Ranking nanobody variants against a cyanobacterial ribonuclease H

The target is a ribonuclease H from Cyanobacteriota, an enzyme that cleaves the RNA strand of RNA–DNA hybrids.

Target sequence: MKITIYCDGSCSGNPGNGGYCAILKSEKFPPKTVNGYDPETTNNRMEIMAALAGLKALKYPCEVEIISDSQYLVNTMSKNWKRKVNMDLWQELDDIAKIHTITWTWVKRNSLPELEQCDRIAKEQSKTVSLAA

Starting nanobody sequence: QGQLVESGGGLVQPGGSLRLSCADAGDTSDVFAMAWYRQAPGKERELVARIFDSGTTKYADFVKGRFTISRDNAKSTLYLQMNSLKPEDTAMYYCARINMEDWMSASYYWGQGTRVTVSA

In silico complex, binder last:
């Protein structure tokens, strides 16, 4: 059984209030959503956080496809793009990626309803931080 | 019950080969994945190789292409072909069956293990 994780991040500045969302789907079980926010972050950090949060929700080693519209995320993990910043998050992602068996898939923005849902939730999360401040 | 039975271990010289087998005599209809783990004296049990129900495999870094995991669904048997064996491969080798309870939790079932000794 393969698990699909649709992930997206959002940020209202650089730096600024950010949110992230991951939606986990499989053939056997109902979808699961994980999300969160960060009051001082960037869009690229939220893209990494979305993938990280999705993978951390898995409590055992899985076969996973990560689907994202972020070339930064996907190409760094699948094409070895240079890592100049966000080394803390990249290290966390490398560590958890060793546990699972992962395929990284890039898709065009607005091409999948699950990514559109992630985008809406991530934006809601970034606004929650703004209101709480 | 002991539904998983490993065999094929033994004493072998460095550079030699062994084929481990794991017979799963129980109901195997819902197996999500099967795996080989090993434990050397004084060390923690560590993954050697895993095979998912899809046929996708994953190997520990120390395997470096020397071992091959495979499964014969008709015989309900898991295999580990071990080539180019090194003294560092000396350990108890355990078969594991992994059944999903839901996609967020799984049950692990372990065999009793088979000993592999690689010595000059």
């Amino acid at each position: 059984m393969k698990i699909t994780i649709y992930c997206d991040g959002s940020c209202s500045g650089n730096p600024g209030n950010g949110g992230y969302c991951a939606i986990l789907k499989s053939e056997k079980f109902p979808p699961k959503t994980v999300n969160g926010y960060d009051p001082e972050t960037t869009n690229n950090r939220m893209e990494i956080m979305a993938a990280l949060a999705g993978l951390k929700a898995l409590k055992y080693p899985c076969e996973v496809e990560i689907i994202s519209d972020s070339q930064y995320l996907v190409n760094t993990m699948s094409k070895n793009w240079k890592r100049k910043v966000n080394m803390d998050l990249w290290q966390e992602l490398d560590d958890i990626a060793k546990i699972h068996t992962i395929t990284w898939t890039w898709v065009k923005r607005n091409s999948l309803p699950e990514l559109e849902q992630c985008d809406r939730i991530a934006k809601e999360q970034s606004k929650t931080v703004s209101l709480a401040a | 019950q002991g539904q998983l039975v490993e065999s094929g271990g033994g004493l072998v010289q460095p550079g030699g080969s062994l084929r481990l087998s794991c017979a799963d005599a129980g109901d195997t209809s819902d197996v999500f994945a099967m795996a080989w783990y090993r434990q050397a004296p004084g060390k923690e049990r560590e993954l050697v190789a895993r095979i998912f129900d899809s046929g996708t495999t994953k190997y520990a870094d120390f395997v470096k292409g020397r071992f091959t995991i495979s499964r014969d669904n008709a015989k309900s048997t898991l295999y580990l072909q071990m080539n180019s064996l090194k003294p560092e491969d000396t350990a108890m080798y355990y078969c594991a069956r992994i059944n999903m309870e839901d996609w967020m939790s799984a049950s692990y079932y372990w065999g009793q293990g088979t000993r592999v000794t690689v010595s000059a």

The site comprises the target's N-terminus, the strands and loop from Leu24 to Lys32, the stretch from Ala57 to Glu63, and a helix end leading into Thr101. Numbering runs sequentially along each chain, without an antibody scheme. All structures and outcomes here are computed, not measured. Each design is compared with the current lead, initially the starting nanobody.

1. The first design combines F52V in CDR2 with A106I in CDR3. The binder's Phe52 lies against target Cys62 and Glu63, and its Ala106 against target Tyr60. The pair ranks lower and is dropped. No reliable binding mode emerges; lost aromatic surface or crowding at position 106 could be responsible.

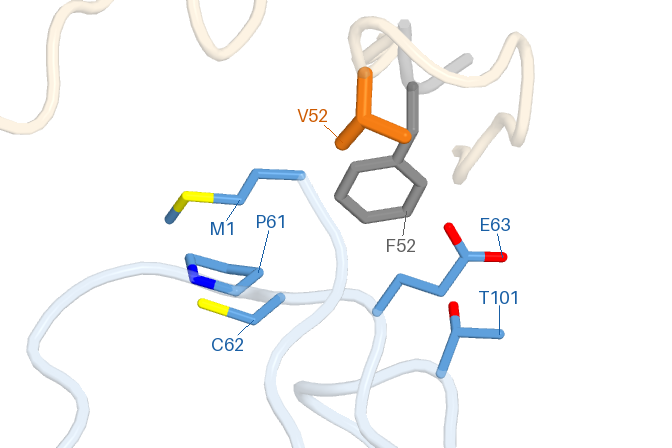
F52V beside target Cys62, Glu63 and Thr101, with the old side chain gray, the new one orange and target residues blue. Only one of the repeated predictions is pictured each time, with dashes for its possible hydrogen bonds; some don't hold up in repeat predictions, and the text doesn't count them.

2. E101L replaces a CDR3 glutamate that only grazes target Phe29. Computed binding is essentially unchanged, and the current lead stays. Leucine makes the same glancing contact, so its hydrophobic surface probably goes unused.

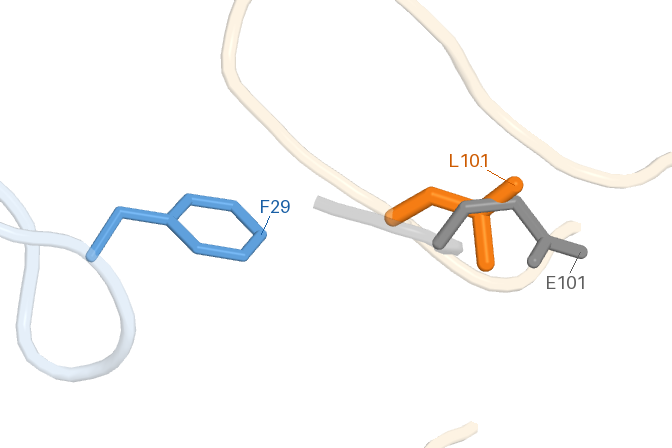
E101L with target Phe29.

3. W103Y changes a CDR3 tryptophan that nestles among target Ile3, Leu24, Phe29, Lys32 and Leu58 and hydrogen-bonds to the Pro30 backbone. Predicted affinity rises, and this design becomes the current lead. Tyrosine keeps those contacts, adds packing with target Lys25 and Ser26, and gains hydrogen bonds to the Ser26 side chain and the Ser26 and Phe29 backbones. Binder Met100 also reaches target Ile3. The phenol seems to suit a hydrophobic pocket with a polar loop along one edge.

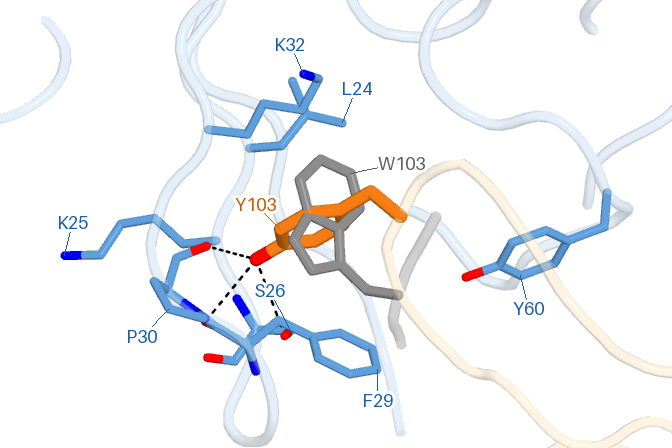
W103Y among target Leu24, Ser26, Phe29 and Pro30.

4. S54F puts phenylalanine in place of a CDR2 serine that hydrogen-bonds to target Glu63. The design ranks far lower and is set aside. It has no dependable modelled complex, but a bulky ring cannot replace that hydrogen bond and would probably sit poorly against a carboxylate.

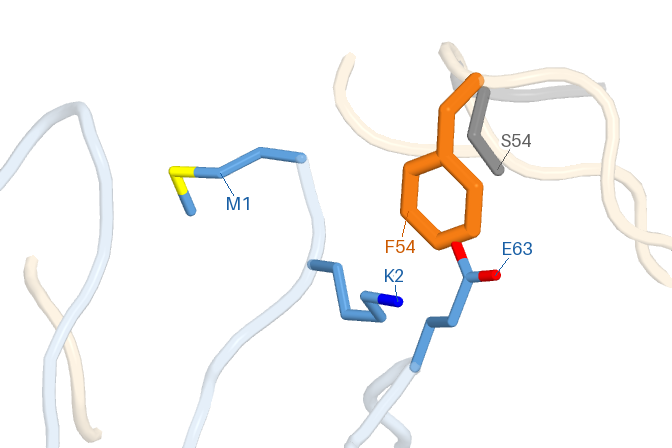
S54F laid onto the current lead's pose, near target Met1, Lys2 and Glu63.

5. K58R exchanges a CDR2 lysine that hydrogen-bonds to the backbones of target Lys98 and His100. Predicted affinity holds steady, so lysine stays. Arginine reaches the same groups, suggesting that either long, positive donor serves at this helix end.

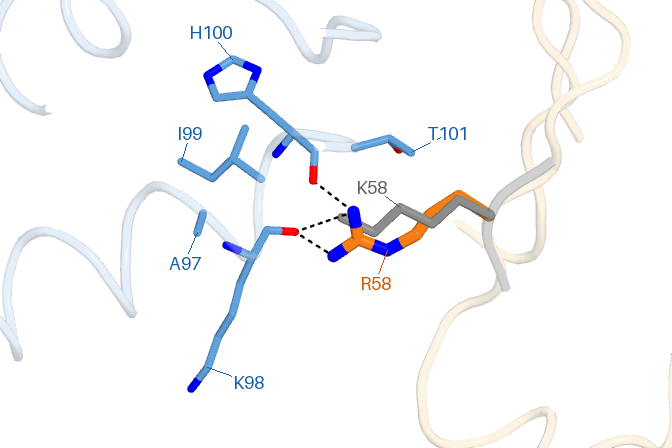
K58R beside target residues Ala97 to Thr101.

6. F32I in CDR1 comes with M104W in CDR3. Binder Phe32 contacts target Met1, Tyr60 and Cys62, while binder Met104 rests on target Lys32 and Lys59. This design underperforms in silico and is not kept. Of those partners, isoleucine retains only Tyr60 and tryptophan only Lys32, and binder Asp53 now lies near the like-charged target Glu63. Thinner packing is a plausible cause, though neither substitution can be singled out.

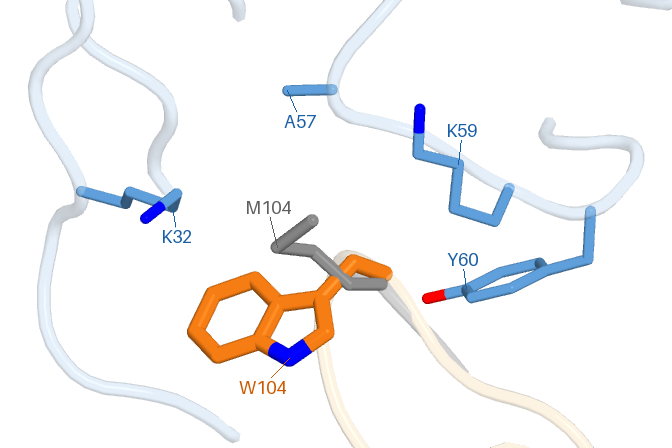
M104W with target Lys32, Ala57, Lys59 and Tyr60.

7. M104T, on its own, shortens the methionine lying against target Lys32 and Lys59. The ranking is about level, and the current lead stands. Threonine merely brushes target Lys32, Ala57, Lys59 and Tyr60, so methionine's packing apparently contributes little.

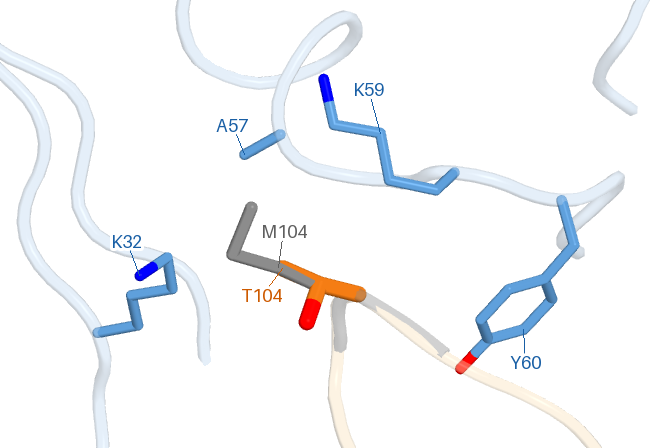
M104T with target Lys32, Ala57, Lys59 and Tyr60.

8. D102V alters a CDR3 aspartate whose backbone hydrogen-bonds to target Tyr60. Computed binding goes down sharply, and valine is rejected. The nanobody can no longer be placed with confidence. Since the original contact uses the main chain, a β-branched residue may disfavor the loop shape that presents it.

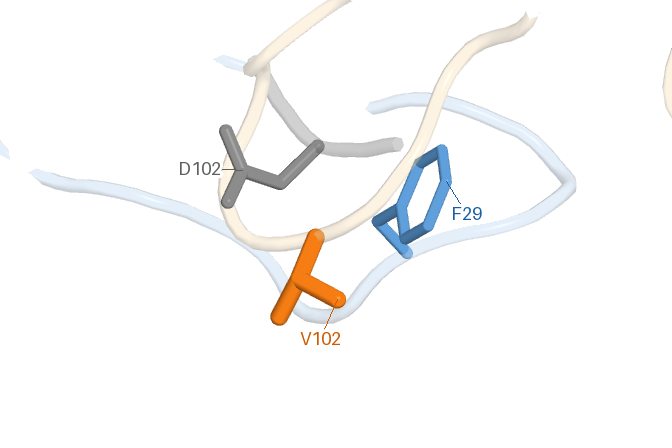
D102V near target Phe29.

9. S54D introduces aspartate where the binder's serine hydrogen-bonds to target Glu63. Predicted affinity falls steeply, so serine remains. There is no trustworthy complex to inspect, but repulsion between neighboring carboxylates is a likely explanation.

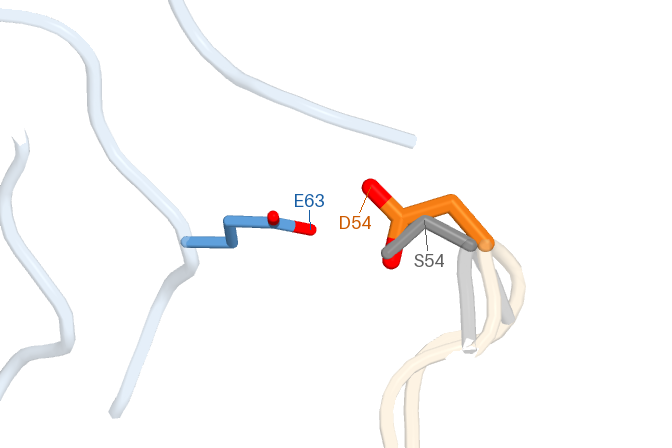
S54D superimposed on the current lead's pose, beside target Glu63.

10. S54H replaces the same serine, the partner of target Glu63, with histidine. The design ranks lower and is not carried forward. Histidine leans on target Met1 and hydrogen-bonds to its backbone, giving up Glu63. The new contacts apparently do not repay that loss.

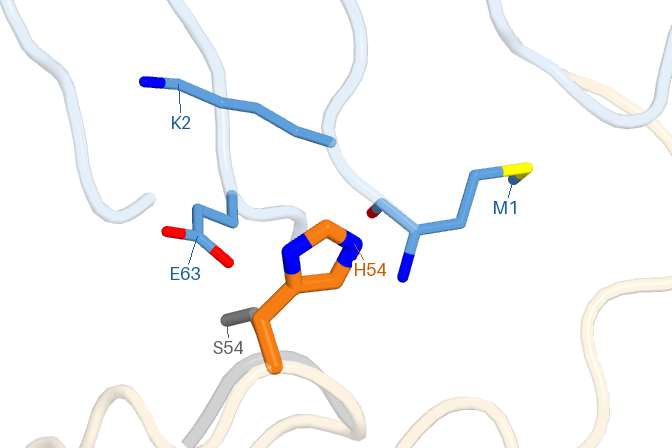
S54H with target Met1, Lys2 and Glu63.

11. E101V revisits the binder glutamate at the fringe of target Phe29. Predicted affinity hardly moves, leaving the current lead in place. Valine also just skims the ring, which, as with leucine, points to a peripheral position.

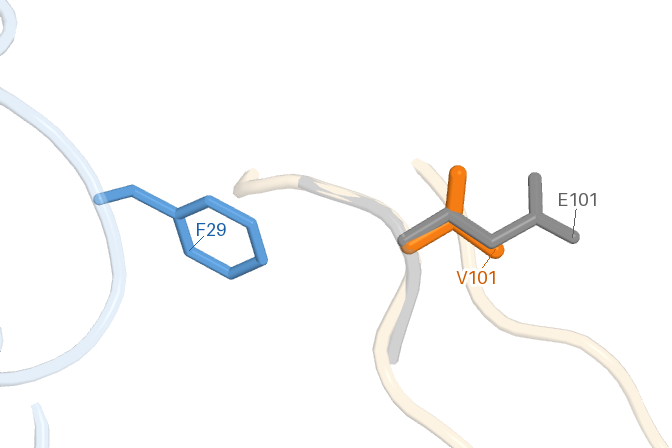
E101V beside target Phe29.

12. Y103S puts serine in place of the binder tyrosine that fills the pocket by target Leu24 and Phe29 and hydrogen-bonds to the adjoining loop. It underperforms badly in silico and is discarded. No convincing binding mode is found. Serine keeps a hydroxyl, but presumably can neither fill the pocket nor reach the loop.

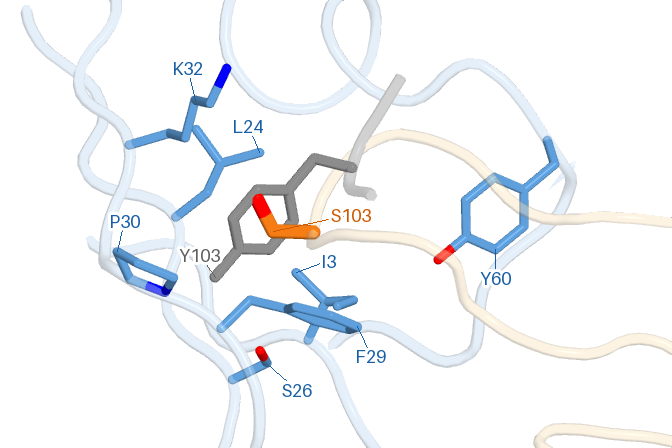
Y103S among target Ile3, Leu24, Ser26, Phe29 and Pro30.

13. D102G is paired with M104T. Binder Asp102 hydrogen-bonds through its backbone to target Tyr60, and binder Met104 touches target Lys32 and Lys59. Computed binding goes up, and both substitutions enter the current lead. Glycine preserves the backbone bond, while threonine rests on Lys59. Because M104T alone is neutral in design 7, glycine probably supplies the gain, although the two could cooperate. The contacts do not explain it; glycine may let the loop adopt its shape with less strain.

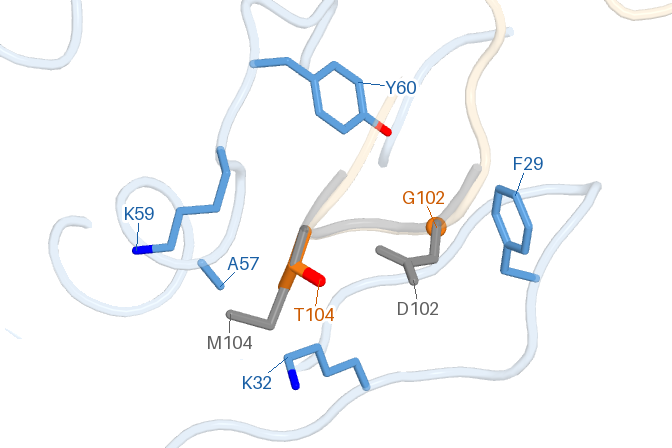
D102G and M104T near target Phe29, Lys32, Lys59 and Tyr60.

14. F32Y adds a hydroxyl to the CDR1 ring that sits against target Met1, Tyr60 and Cys62. Predicted affinity increases substantially, making this the current lead. Tyrosine retains the packing and hydrogen-bonds to the backbones of target Met1 and Glu63. Elsewhere, binder Phe52, Ile98 and Thr104 gain contact with target Thr101, Pro61 and Lys32, respectively. Binder Asp30 loses a salt bridge to target Lys28, and binder Tyr103 a hydrogen bond to the target's Leu24 backbone. The benefit likely comes from tying an already packed ring to main-chain polar groups.

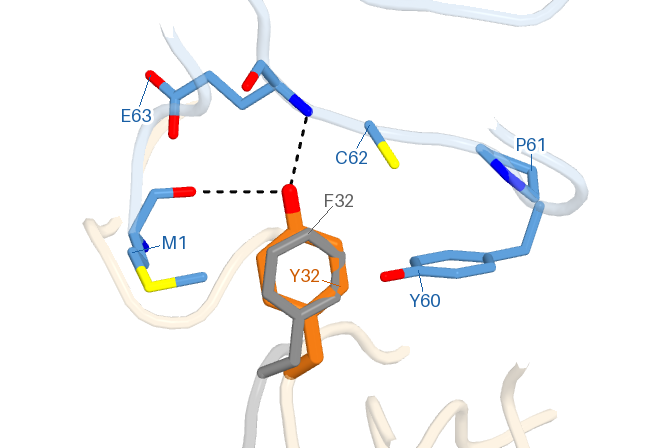
F32Y with target Met1, Tyr60, Cys62 and Glu63.

15. S54T and S105D change the binder serines that, respectively, hydrogen-bond to target Glu63 and lightly touch target Tyr60. Computed binding stays about the same, and neither is adopted. Threonine keeps the hydrogen bond and lies against target Met1 and Glu63, while aspartate remains marginal. Binder Thr104 shifts from target Lys32 to Lys59. Position 54 appears to accept another small hydroxyl residue, though offsetting effects cannot be excluded.

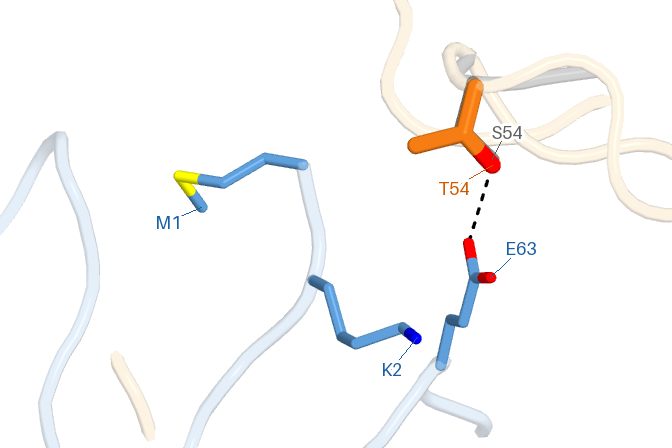
S54T near target Met1, Lys2 and Glu63.

16. D53S in CDR2 accompanies Y108D in CDR3. Binder Asp53 contacts target Met1 and hydrogen-bonds to its backbone, close to the negative charge of Glu63; binder Tyr108 lies against target Tyr60. Predicted affinity decreases greatly, and the current lead is retained. The modelled placement is too uncertain to interpret. Losing the hold on Met1, the aromatic contact with Tyr60, or both may outweigh any relief of repulsion.

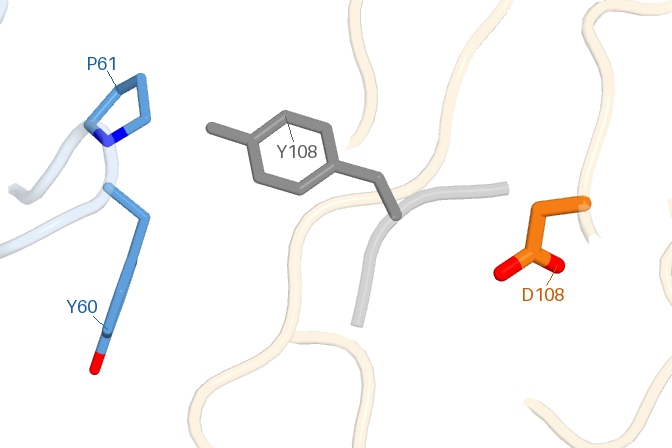
Y108D laid onto the current lead's pose, beside target Tyr60 and Pro61.

17. D53V and Y103F replace the binder aspartate bonded to the target's Met1 backbone and the binder tyrosine bonded to target Ser26, Phe29 and Pro30. The combination ranks far lower and is dropped. Valine scarcely reaches Met1, and phenylalanine fills the pocket without the hydrogen bonds. Binder Tyr32 also loses its bond to Met1, and binder Ile98 and Tyr108 lose their packing with target Pro61 and Tyr60, although the salt bridge from binder Asp30 to target Lys28 returns. Lost polar anchoring is the likely cause, but each substitution's share is unknown.

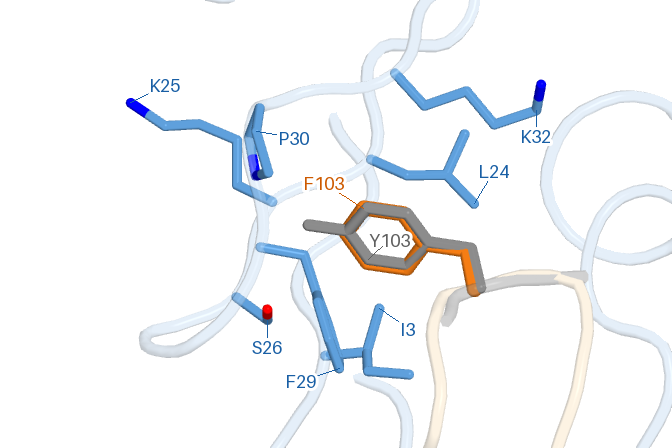
Y103F among target Leu24, Ser26, Phe29 and Pro30.

The best design overall is design 14, which carries F32Y, D102G, W103Y and M104T. It ranks far higher than the starting nanobody, and its interface is predicted with confidence.

Final sequence: QGQLVESGGGLVQPGGSLRLSCADAGDTSDVYAMAWYRQAPGKERELVARIFDSGTTKYADFVKGRFTISRDNAKSTLYLQMNSLKPEDTAMYYCARINMEGYTSASYYWGQGTRVTVSA

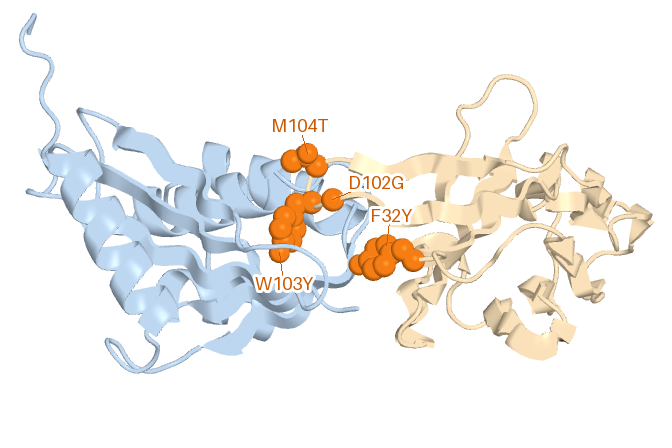
The whole final complex, with the target pale blue, the binder pale orange and side chains that differ from the start as orange spheres.

The predictions favor aromatic residues that both pack and hydrogen-bond to this target's backbone. Tyrosine does so at binder position 32, beside target Met1 and Glu63, and at position 103, in the pocket edged by target Ser26, Phe29 and Pro30. They also favor a small, neutral hydroxyl at binder position 54, facing target Glu63, and probably glycine at 102. Lysine and arginine serve equally at 58, position 101 tolerates the changes tried, and 104 accepts methionine or threonine.

The substitutions to avoid, on these predictions, are bulky or acidic residues at binder position 54, valine at 102 and loss of the ring at 103. The binder's Phe52, Asp53, Ala106, Tyr108 and Tyr103 hydroxyl are also worth keeping, with the caveat that the designs testing their loss each carry a second substitution.